Q: What surface does this 65-residue minibinder cover on its target, a bacterial bleomycin resistance protein?

The target sequence: MEFNRLTPELQVSNIAQSKLFYVKQLGFTVEFEREEDRFILISYEGSQLMLEEDHPEAWITEAPVFPRGRGINFQIEVNSLSSIIAKIKEYCITYFREPKEQWYRINNKEEGVKELLIQDPDGYLLRFQEYLGERDYTGLI

The starting binder: GEEDFSEEEKEQFKKIEEIAKELMKLGDEVLSNFYRLMIPEAREAFIRFLEAQGETELAEKLKSQ

A model of the two together, with the target as the first chain:
């Protein structure tokens, strides 16, 4: 098993709650866990998150308040956004931002993405993104 | 009543009931957190399920948040 060069670790209020949301509902994979530490490493198509349940010796800057992770969102590139959309619909999850296609200029080309945002049970903001490809920038308005 | 709901709505109620049962195993706080994440129609279905199970105090707590 290989860790990504950047692997976020999120303090969560309840590890079983997080497993239900990420693994059972959204379809993330548990790469491994240490049950005695209430810790798991999860992944989705190569993106990785570490989740650790709150405890007195946790490395936190201040006591967490809902929504957690203020000022951060986690971009998770996926092969197909339709799989995540289907799970969101199945489990009746509200969108923070509904699926939307965007095209961005990069030099003489545009790159397209489709993305959506939802929050997890602790309020962490997840940004699922599907890459749509490149196209020539015409310069026409 | 249930006689007023379409077949699609009845199927969604059954799914919501399954979700609520699973969440209740994890405790009231977990159920509250997922309730907060759900669309309004699913929240209403949650409340109806809890009331039918006799969980009146929990249902009132969720409605007040």
């Amino acid at each position: 098993m290989e860790f990504n060069r950047l692997t976020p670790e999120l303090q969560v209020s309840n590890i079983a709650q997080s497993k239900l949301f990420y693994v059972k509902q959204l379809g993330f994979t548990v790469e491994f866990e240490r049950e005695e530490d209430r810790f798991i490493l999860i992944s989705y198509e190569g993106s990785q998150l570490m989740l650790e349940e709150d405890h007195p010796e946790a490395w936190i800057t201040e006591a967490p308040v809902f929504p957690r992770g203020r000022g951060i969102n986690f971009q998770i590139e996926v092969n197909s956004l339709s799989s995540i959309i289907a799970k969101i619909k199945e489990y009746c999850i509200t969108y923070f931002r509904e699926p939307k296609e965007q095209w961005y200029r990069i030099n003489n080309k545009e790159e397209g993405v489709k993305e959506l945002l939802i929050q997890d049970p602790d309020g962490y903001l997840l940004r699922f993104q599907e890459y749509l490809g490149e196209r020539d920038y015409t310069g026409l308005i | 009543g249930e006689e007023d709901f379409s077949e699609e709505e009845k199927e969604q109620f059954k799914k919501i009931e399954e979700i609520a049962k699973e969440l209740m195993k994890l405790g009231d706080e977990v159920l509250s957190n997922f309730y907060r994440l759900m669309i309004p129609e699913a929240r209403e279905a949650f409340i109806r399920f809890l009331e039918a199970q006799g969980e009146t105090e929990l249902a009132e707590k969720l409605k007040s948040q």

A: It covers two target helices, one carrying Gln17, Leu20, Phe21 and Lys24, the other Glu90 and Tyr91, along with loop residues including Phe66, Cys92, Thr94 and Pro121. The binder's first helix spans both target helices, its second reaches Phe66 and Pro121, and the following loop and third helix meet Cys92. All structures and outcomes here are computed, and none is measured. Each variant is compared with the template, the best design so far.

Q: What do Glu22Arg and Asn33Glu do to the starting binder?

A: Predicted binding is sharply reduced. Glu22, in the first helix, forms a salt bridge with target Lys24, while Asn33, in the second, only grazes the target. The variant has no reliable placement. Arginine may repel Lys24, but either edit could be responsible.

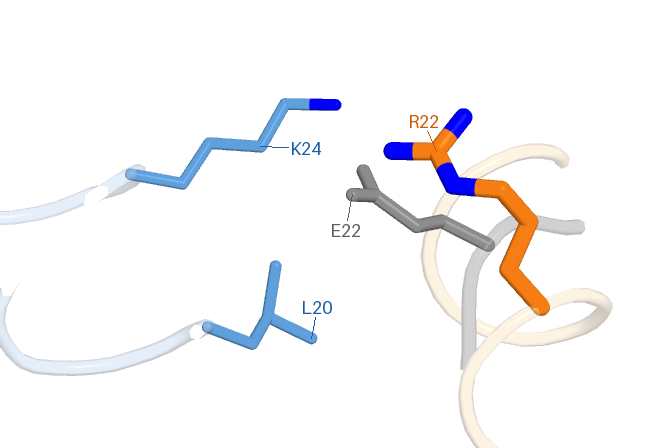
Glu22Arg is overlaid on the template's pose near target Leu20 and Lys24, with the old side chain gray, the new orange and target residues blue. In every panel, a dashed line is a polar contact in that particular model; only those that persist from model to model count as bonds in the text.

Q: What about Ile19Met with Leu37Phe?

A: The pair scores below the template. In the first helix, methionine adds target Leu20 and Gln25 to the Tyr91 contact, while binder Glu22 loses Leu20. At the end of the second helix, phenylalanine reaches more target loop residues but gives up Phe21. The new side chains may fit less well despite touching more.

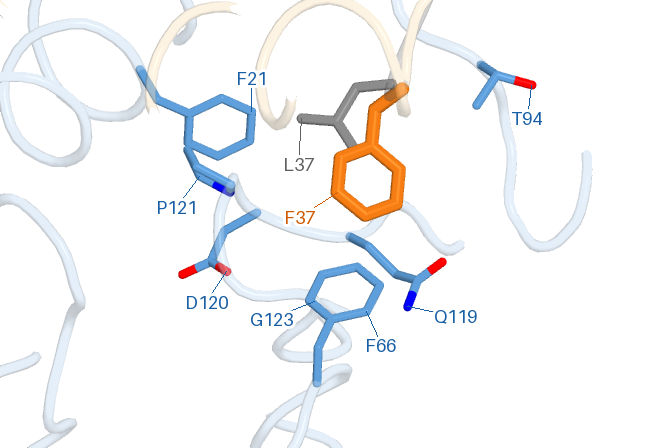
Leu37Phe is shown with target Phe21, Phe66, Thr94 and Pro121.

Q: And Phe34Tyr, in the second helix?

A: Predicted binding is essentially unchanged, so the template stays. Either ring only brushes target Gln17 and Gln25, suggesting that the added hydroxyl finds no useful partner. Binder Ile19 picks up Gln25 without evident benefit.

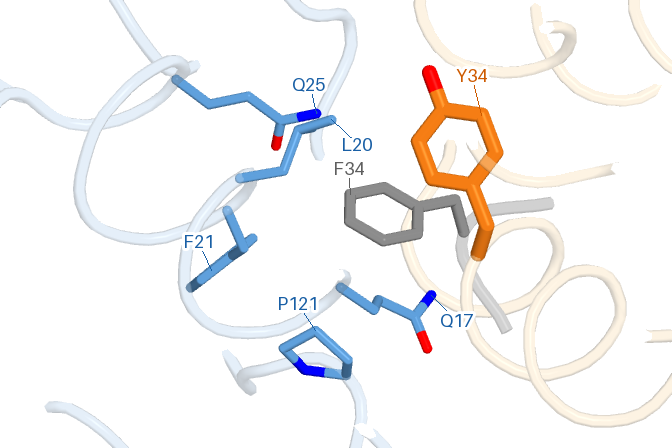
Phe34Tyr appears beside target Gln17, Phe21 and Gln25.

Q: How does Ile19Val fare?

A: It scores about level with the template and is not kept. Valine still rests against target Tyr91 and also meets Gln25, so a smaller branched side chain seems sufficient here.

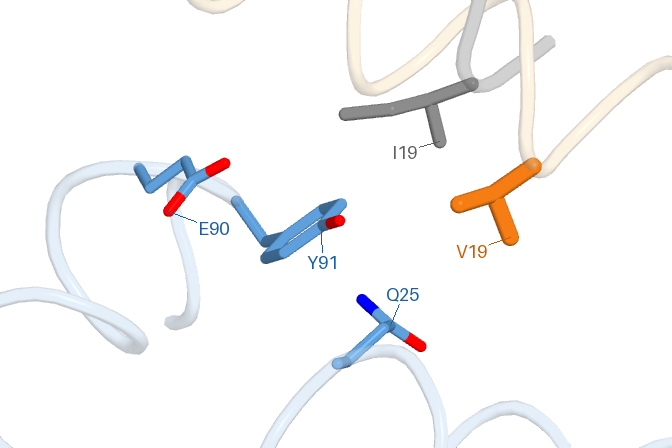
Ile19Val is drawn with target Gln25, Glu90 and Tyr91.

Q: What happens with Asn33Phe?

A: By the model, this variant is far less likely to bind. Asparagine lightly touches target Ser13, Gln17 and Pro121, whereas phenylalanine lies against Gln17. A bulky nonpolar ring probably suits this largely polar spot poorly.

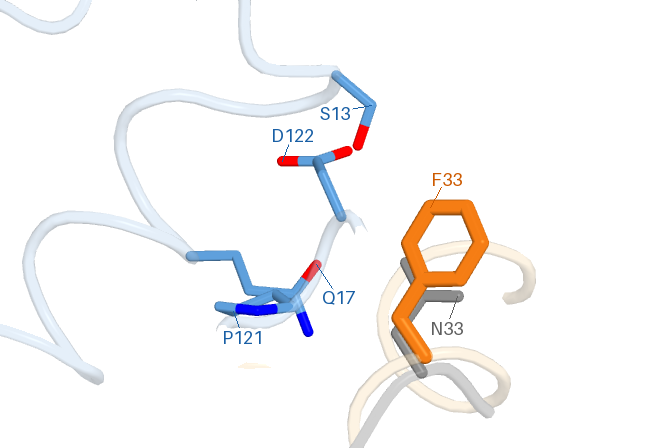
Asn33Phe is shown among target Ser13, Gln17, Pro121 and Asp122.

Q: What does Phe34Leu give?

A: Predicted binding is reduced. Leucine keeps a faint contact with target Gln17 and loses the one with Gln25. Since tyrosine is tolerated, an aromatic ring may matter here, though such light contacts explain little.

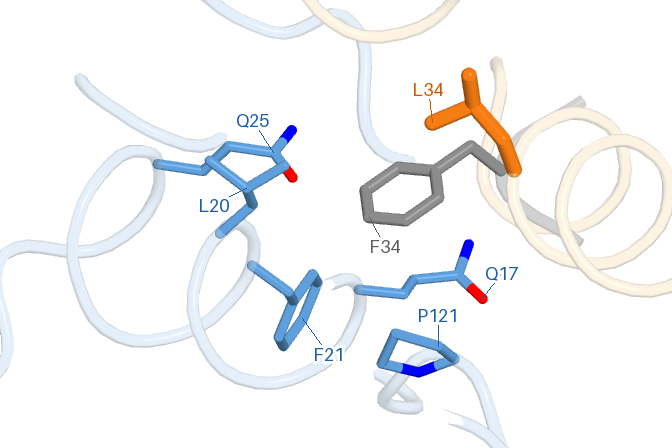
Phe34Leu appears with target Gln17, Phe21 and Gln25.

Q: Suppose Ile16Met and Ile39Phe come together?

A: The score hardly moves, and neither is adopted. In the first helix, methionine loosens the contact with target Cys92. In the binder's loop, phenylalanine keeps both the packing and the backbone hydrogen bond with Cys92 but leaves Thr94. New contacts, from binder Gln12 to target Lys89 and binder Ile19 to target Gln25, may compensate.

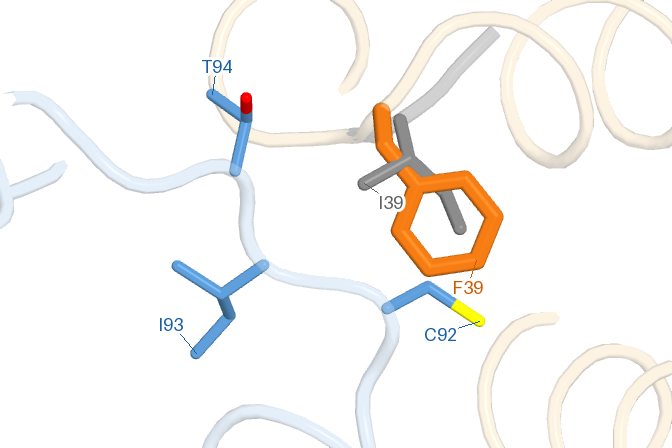
Ile39Phe is drawn beside target Cys92, Ile93 and Thr94.

Q: And Met38Ile with Ala42Met?

A: Predicted binding is improved, and this variant becomes the template. Loop residue 38 goes from skimming target Cys92 and Thr94 to hydrogen bonding with Thr94 through its backbone. Binder Leu37 and Ile39 gain similar bonds, although Ile39 stops packing against Thr94. In the third helix, Met42 touches Cys92 as alanine does. Branched isoleucine may settle the loop in a shape that suits Thr94, but neither edit is tested alone.

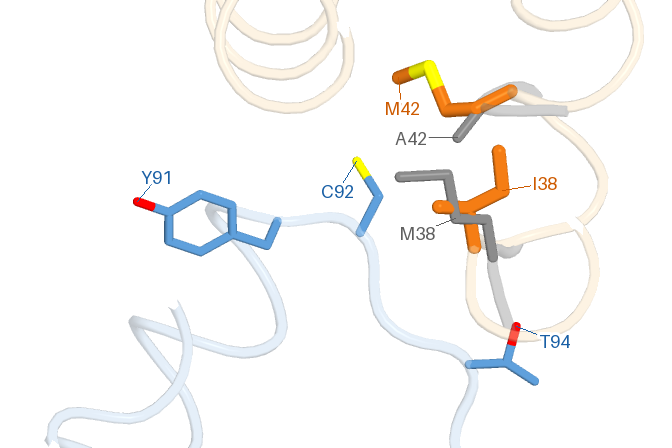
Met38Ile and Ala42Met are shown with target Tyr91, Cys92 and Thr94.

Q: On that template, what do Asn33Phe and Arg36Ser do?

A: They score far below it. Arg36, in the second helix, normally leans on target Phe66, but the variant cannot be placed with confidence. Asn33Phe is already damaging alone, so serine's share is unclear.

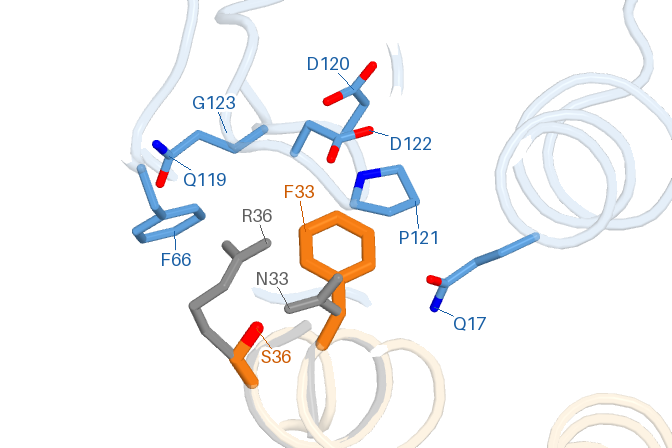
Asn33Phe and Arg36Ser are overlaid on the template's pose near target Gln17, Phe66 and Pro121.

Q: What if Arg36Ser is paired with Gln12Ala?

A: Predicted binding is greatly reduced. Gln12, in the first helix, hydrogen bonds to the backbone of target Lys89 and lies against Cys92; alanine loses the bond and scarcely reaches Cys92. Ser36 loses target Phe66. Both replacements look too short for these contacts, though their costs cannot be separated.

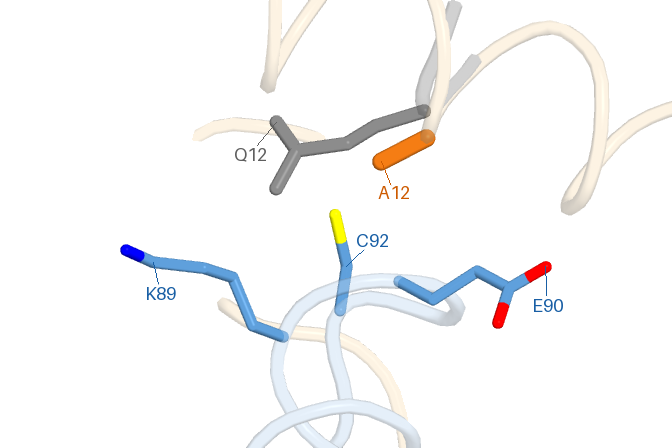
Gln12Ala appears with target Lys89, Glu90 and Cys92.

Q: How about Arg36Tyr and Met42Val?

A: That variant is inferior by the score. Tyrosine also loses target Phe66 and only grazes Thr94, while valine preserves the contact with Cys92. This points toward the loss of arginine as the cause, without proving it.

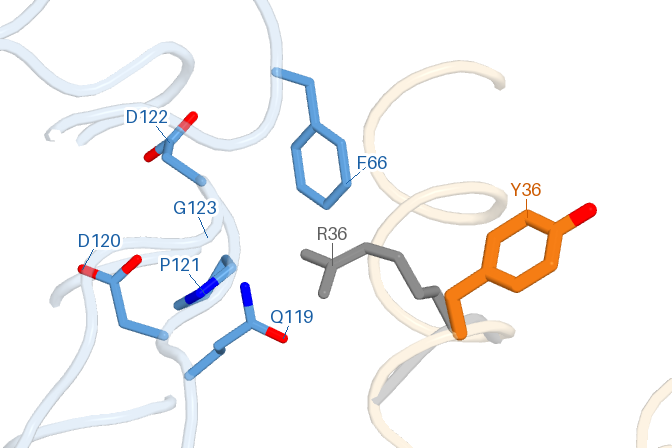
Arg36Tyr is drawn with target Phe66 and the stretch from Gln119 to Gly123.

Q: What comes of Gln12Glu with Leu37Ala?

A: The model rates it less likely to bind. Glu12 trades the hydrogen bond to target Lys89 for a salt bridge. Ala37 keeps its backbone bonds to target Thr94 but no longer reaches Phe21 or Pro121. The lost hydrophobic packing plausibly outweighs any gain from the charge pair.

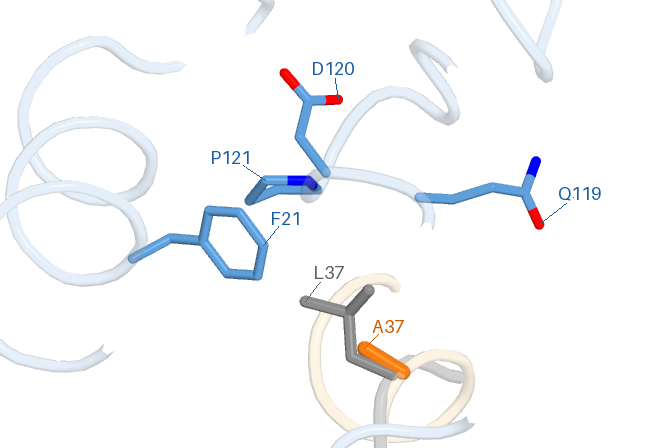
Leu37Ala is shown with target Phe21, Gln119, Asp120 and Pro121.

Q: And Val30Pro, in the second helix?

A: It scores above the template and is carried forward. Like valine, proline sits against target Asn14 and Gln17, with a backbone hydrogen bond to Gln17. The differences lie nearby: binder Leu26 now packs against Gln17 and binder Asn33 hydrogen bonds to it, while binder Glu22 loses its salt bridge to target Lys24 and binder Leu23 leaves target Leu20. Proline's rigid ring may position the early part of this helix favorably around Gln17.

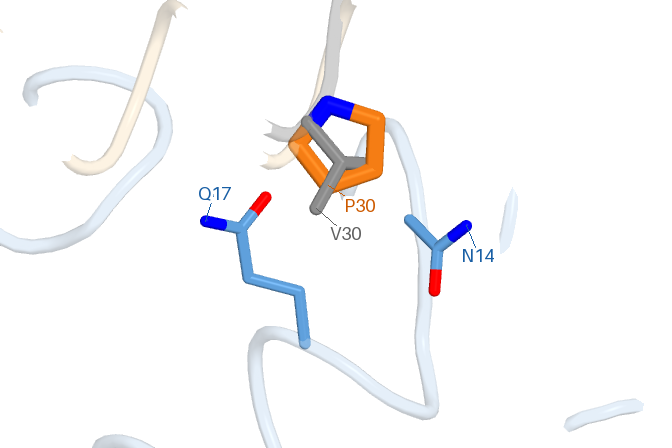
Val30Pro appears beside target Asn14 and Gln17.

Q: What do Lys15Arg and Pro40Val do from there?

A: They reduce predicted binding. In the first helix, arginine retains lysine's salt bridge with target Glu90 and its packing with Tyr91. In the third, valine loses proline's slight touch on target Thr94. Binder Ile16 gains target Tyr91, but Asn33 loses its bond to target Gln17. That loss or a looser backbone may matter, as the edited residues' own contacts say little.

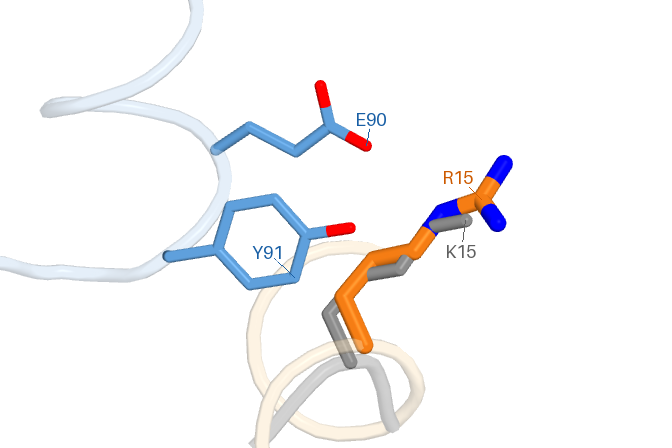
Lys15Arg is drawn with target Glu90 and Tyr91.

Q: How does Leu26Ile with Phe34Tyr compare?

A: It scores below the template. Leu26, in the first helix, nestles against target Ala16 and Gln17, which isoleucine only skims, and Tyr34 stays peripheral. Despite some new packing elsewhere, binder Lys15 loses its salt bridge and Asn33 its hold on target Gln17 and Pro121. Phe34Tyr alone is neutral on the starting binder, so isoleucine's different branching is the likelier cause.

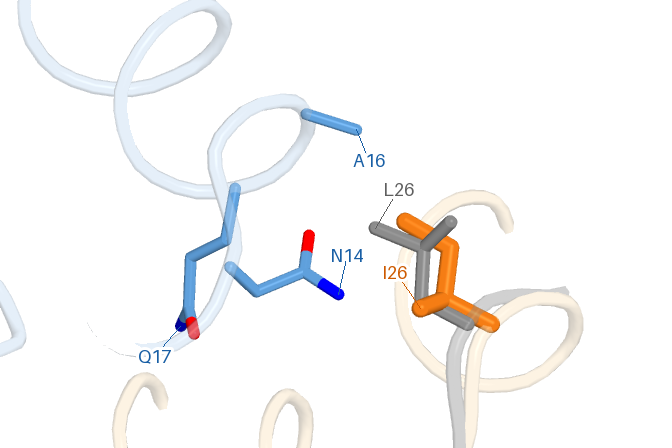
Leu26Ile is shown beside target Asn14, Ala16 and Gln17.

Q: What about Ile16Ser and Ile39Leu?

A: By the score, the pair is inferior. Serine exchanges packing against target Cys92 for a hydrogen bond to the backbone of Tyr91. Leu39 keeps the Cys92 contacts but loses the backbone bond to target Thr94. Thinner nonpolar cover over Cys92 and a shifted loop could both contribute.

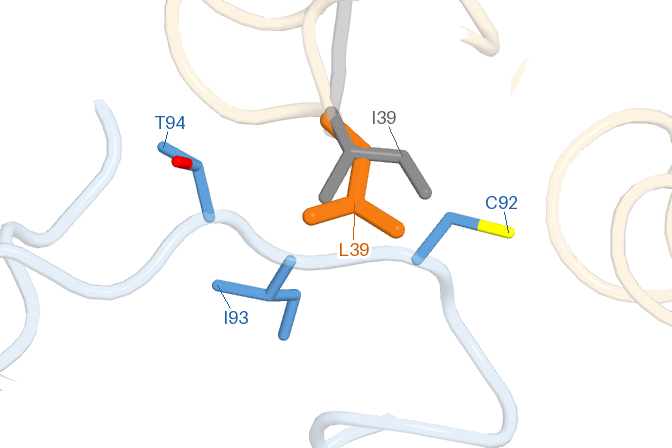
Ile39Leu appears with target Cys92, Ile93 and Thr94.

Q: And Lys15Glu with Asn33Gln?

A: Predicted binding is heavily reduced, and the binder sits differently. Residue 15 leaves target Glu90 and Tyr91 for a salt bridge with Lys24, while residue 33 leaves target Gln17 and Pro121 for Phe66. Repulsion from Glu90 may drive the move, and glutamine may be too long for asparagine's niche.

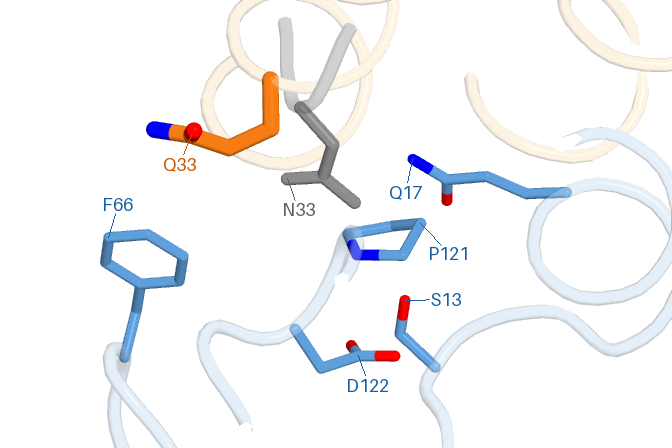
Asn33Gln is drawn with target Ser13, Gln17, Phe66 and Pro121.

Q: Which design comes out best overall?

A: The one carrying Met38Ile, Ala42Met and Val30Pro. It scores above the start, and its interface is predicted with confidence.

Its sequence: GEEDFSEEEKEQFKKIEEIAKELMKLGDEPLSNFYRLIIPEMREAFIRFLEAQGETELAEKLKSQ

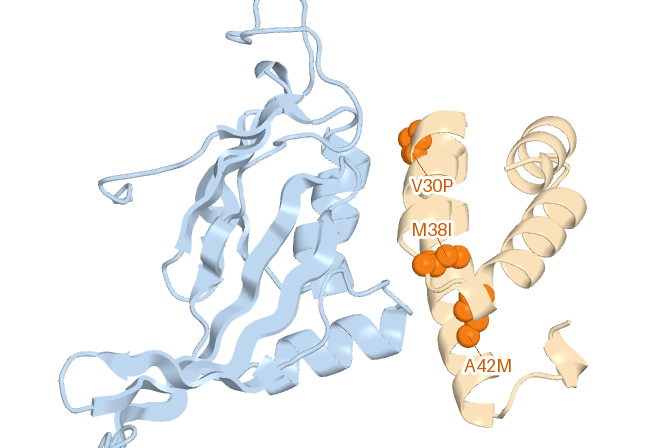
The final complex shows the target in pale blue and the binder in pale orange, with side chains that differ from the start as orange spheres.

Q: What does this target want from a binder?

A: Along the binder's first helix, the predictions favor a polar side chain at 12 long enough to reach target Lys89, lysine at 15 opposite Glu90, and nonpolar residues at 16 and 19 over Cys92 and Tyr91. Around target Gln17, they favor binder Leu26, Pro30 and the small, polar Asn33, with an aromatic ring at 34. Binder Arg36 covers target Phe66, and binder Leu37 fits against target Phe21 and Pro121. The backbone of binder residues 37 to 39 hydrogen bonds to target Cys92 and Thr94, best supported by isoleucines at 38 and 39 together with Met42.

The clearest thing to avoid is a bulky ring at 33, and leucine at 34 also lowers predicted binding. Paired edits argue, less directly, against reversing the charge at 15 or 22, shortening the side chains at 12, 16, 36 or 37, and enlarging 37. Extra contacts alone do not ensure a higher score: the predictions seem to favor keeping the hydrogen bonds to target Gln17 and Thr94, with close packing around them.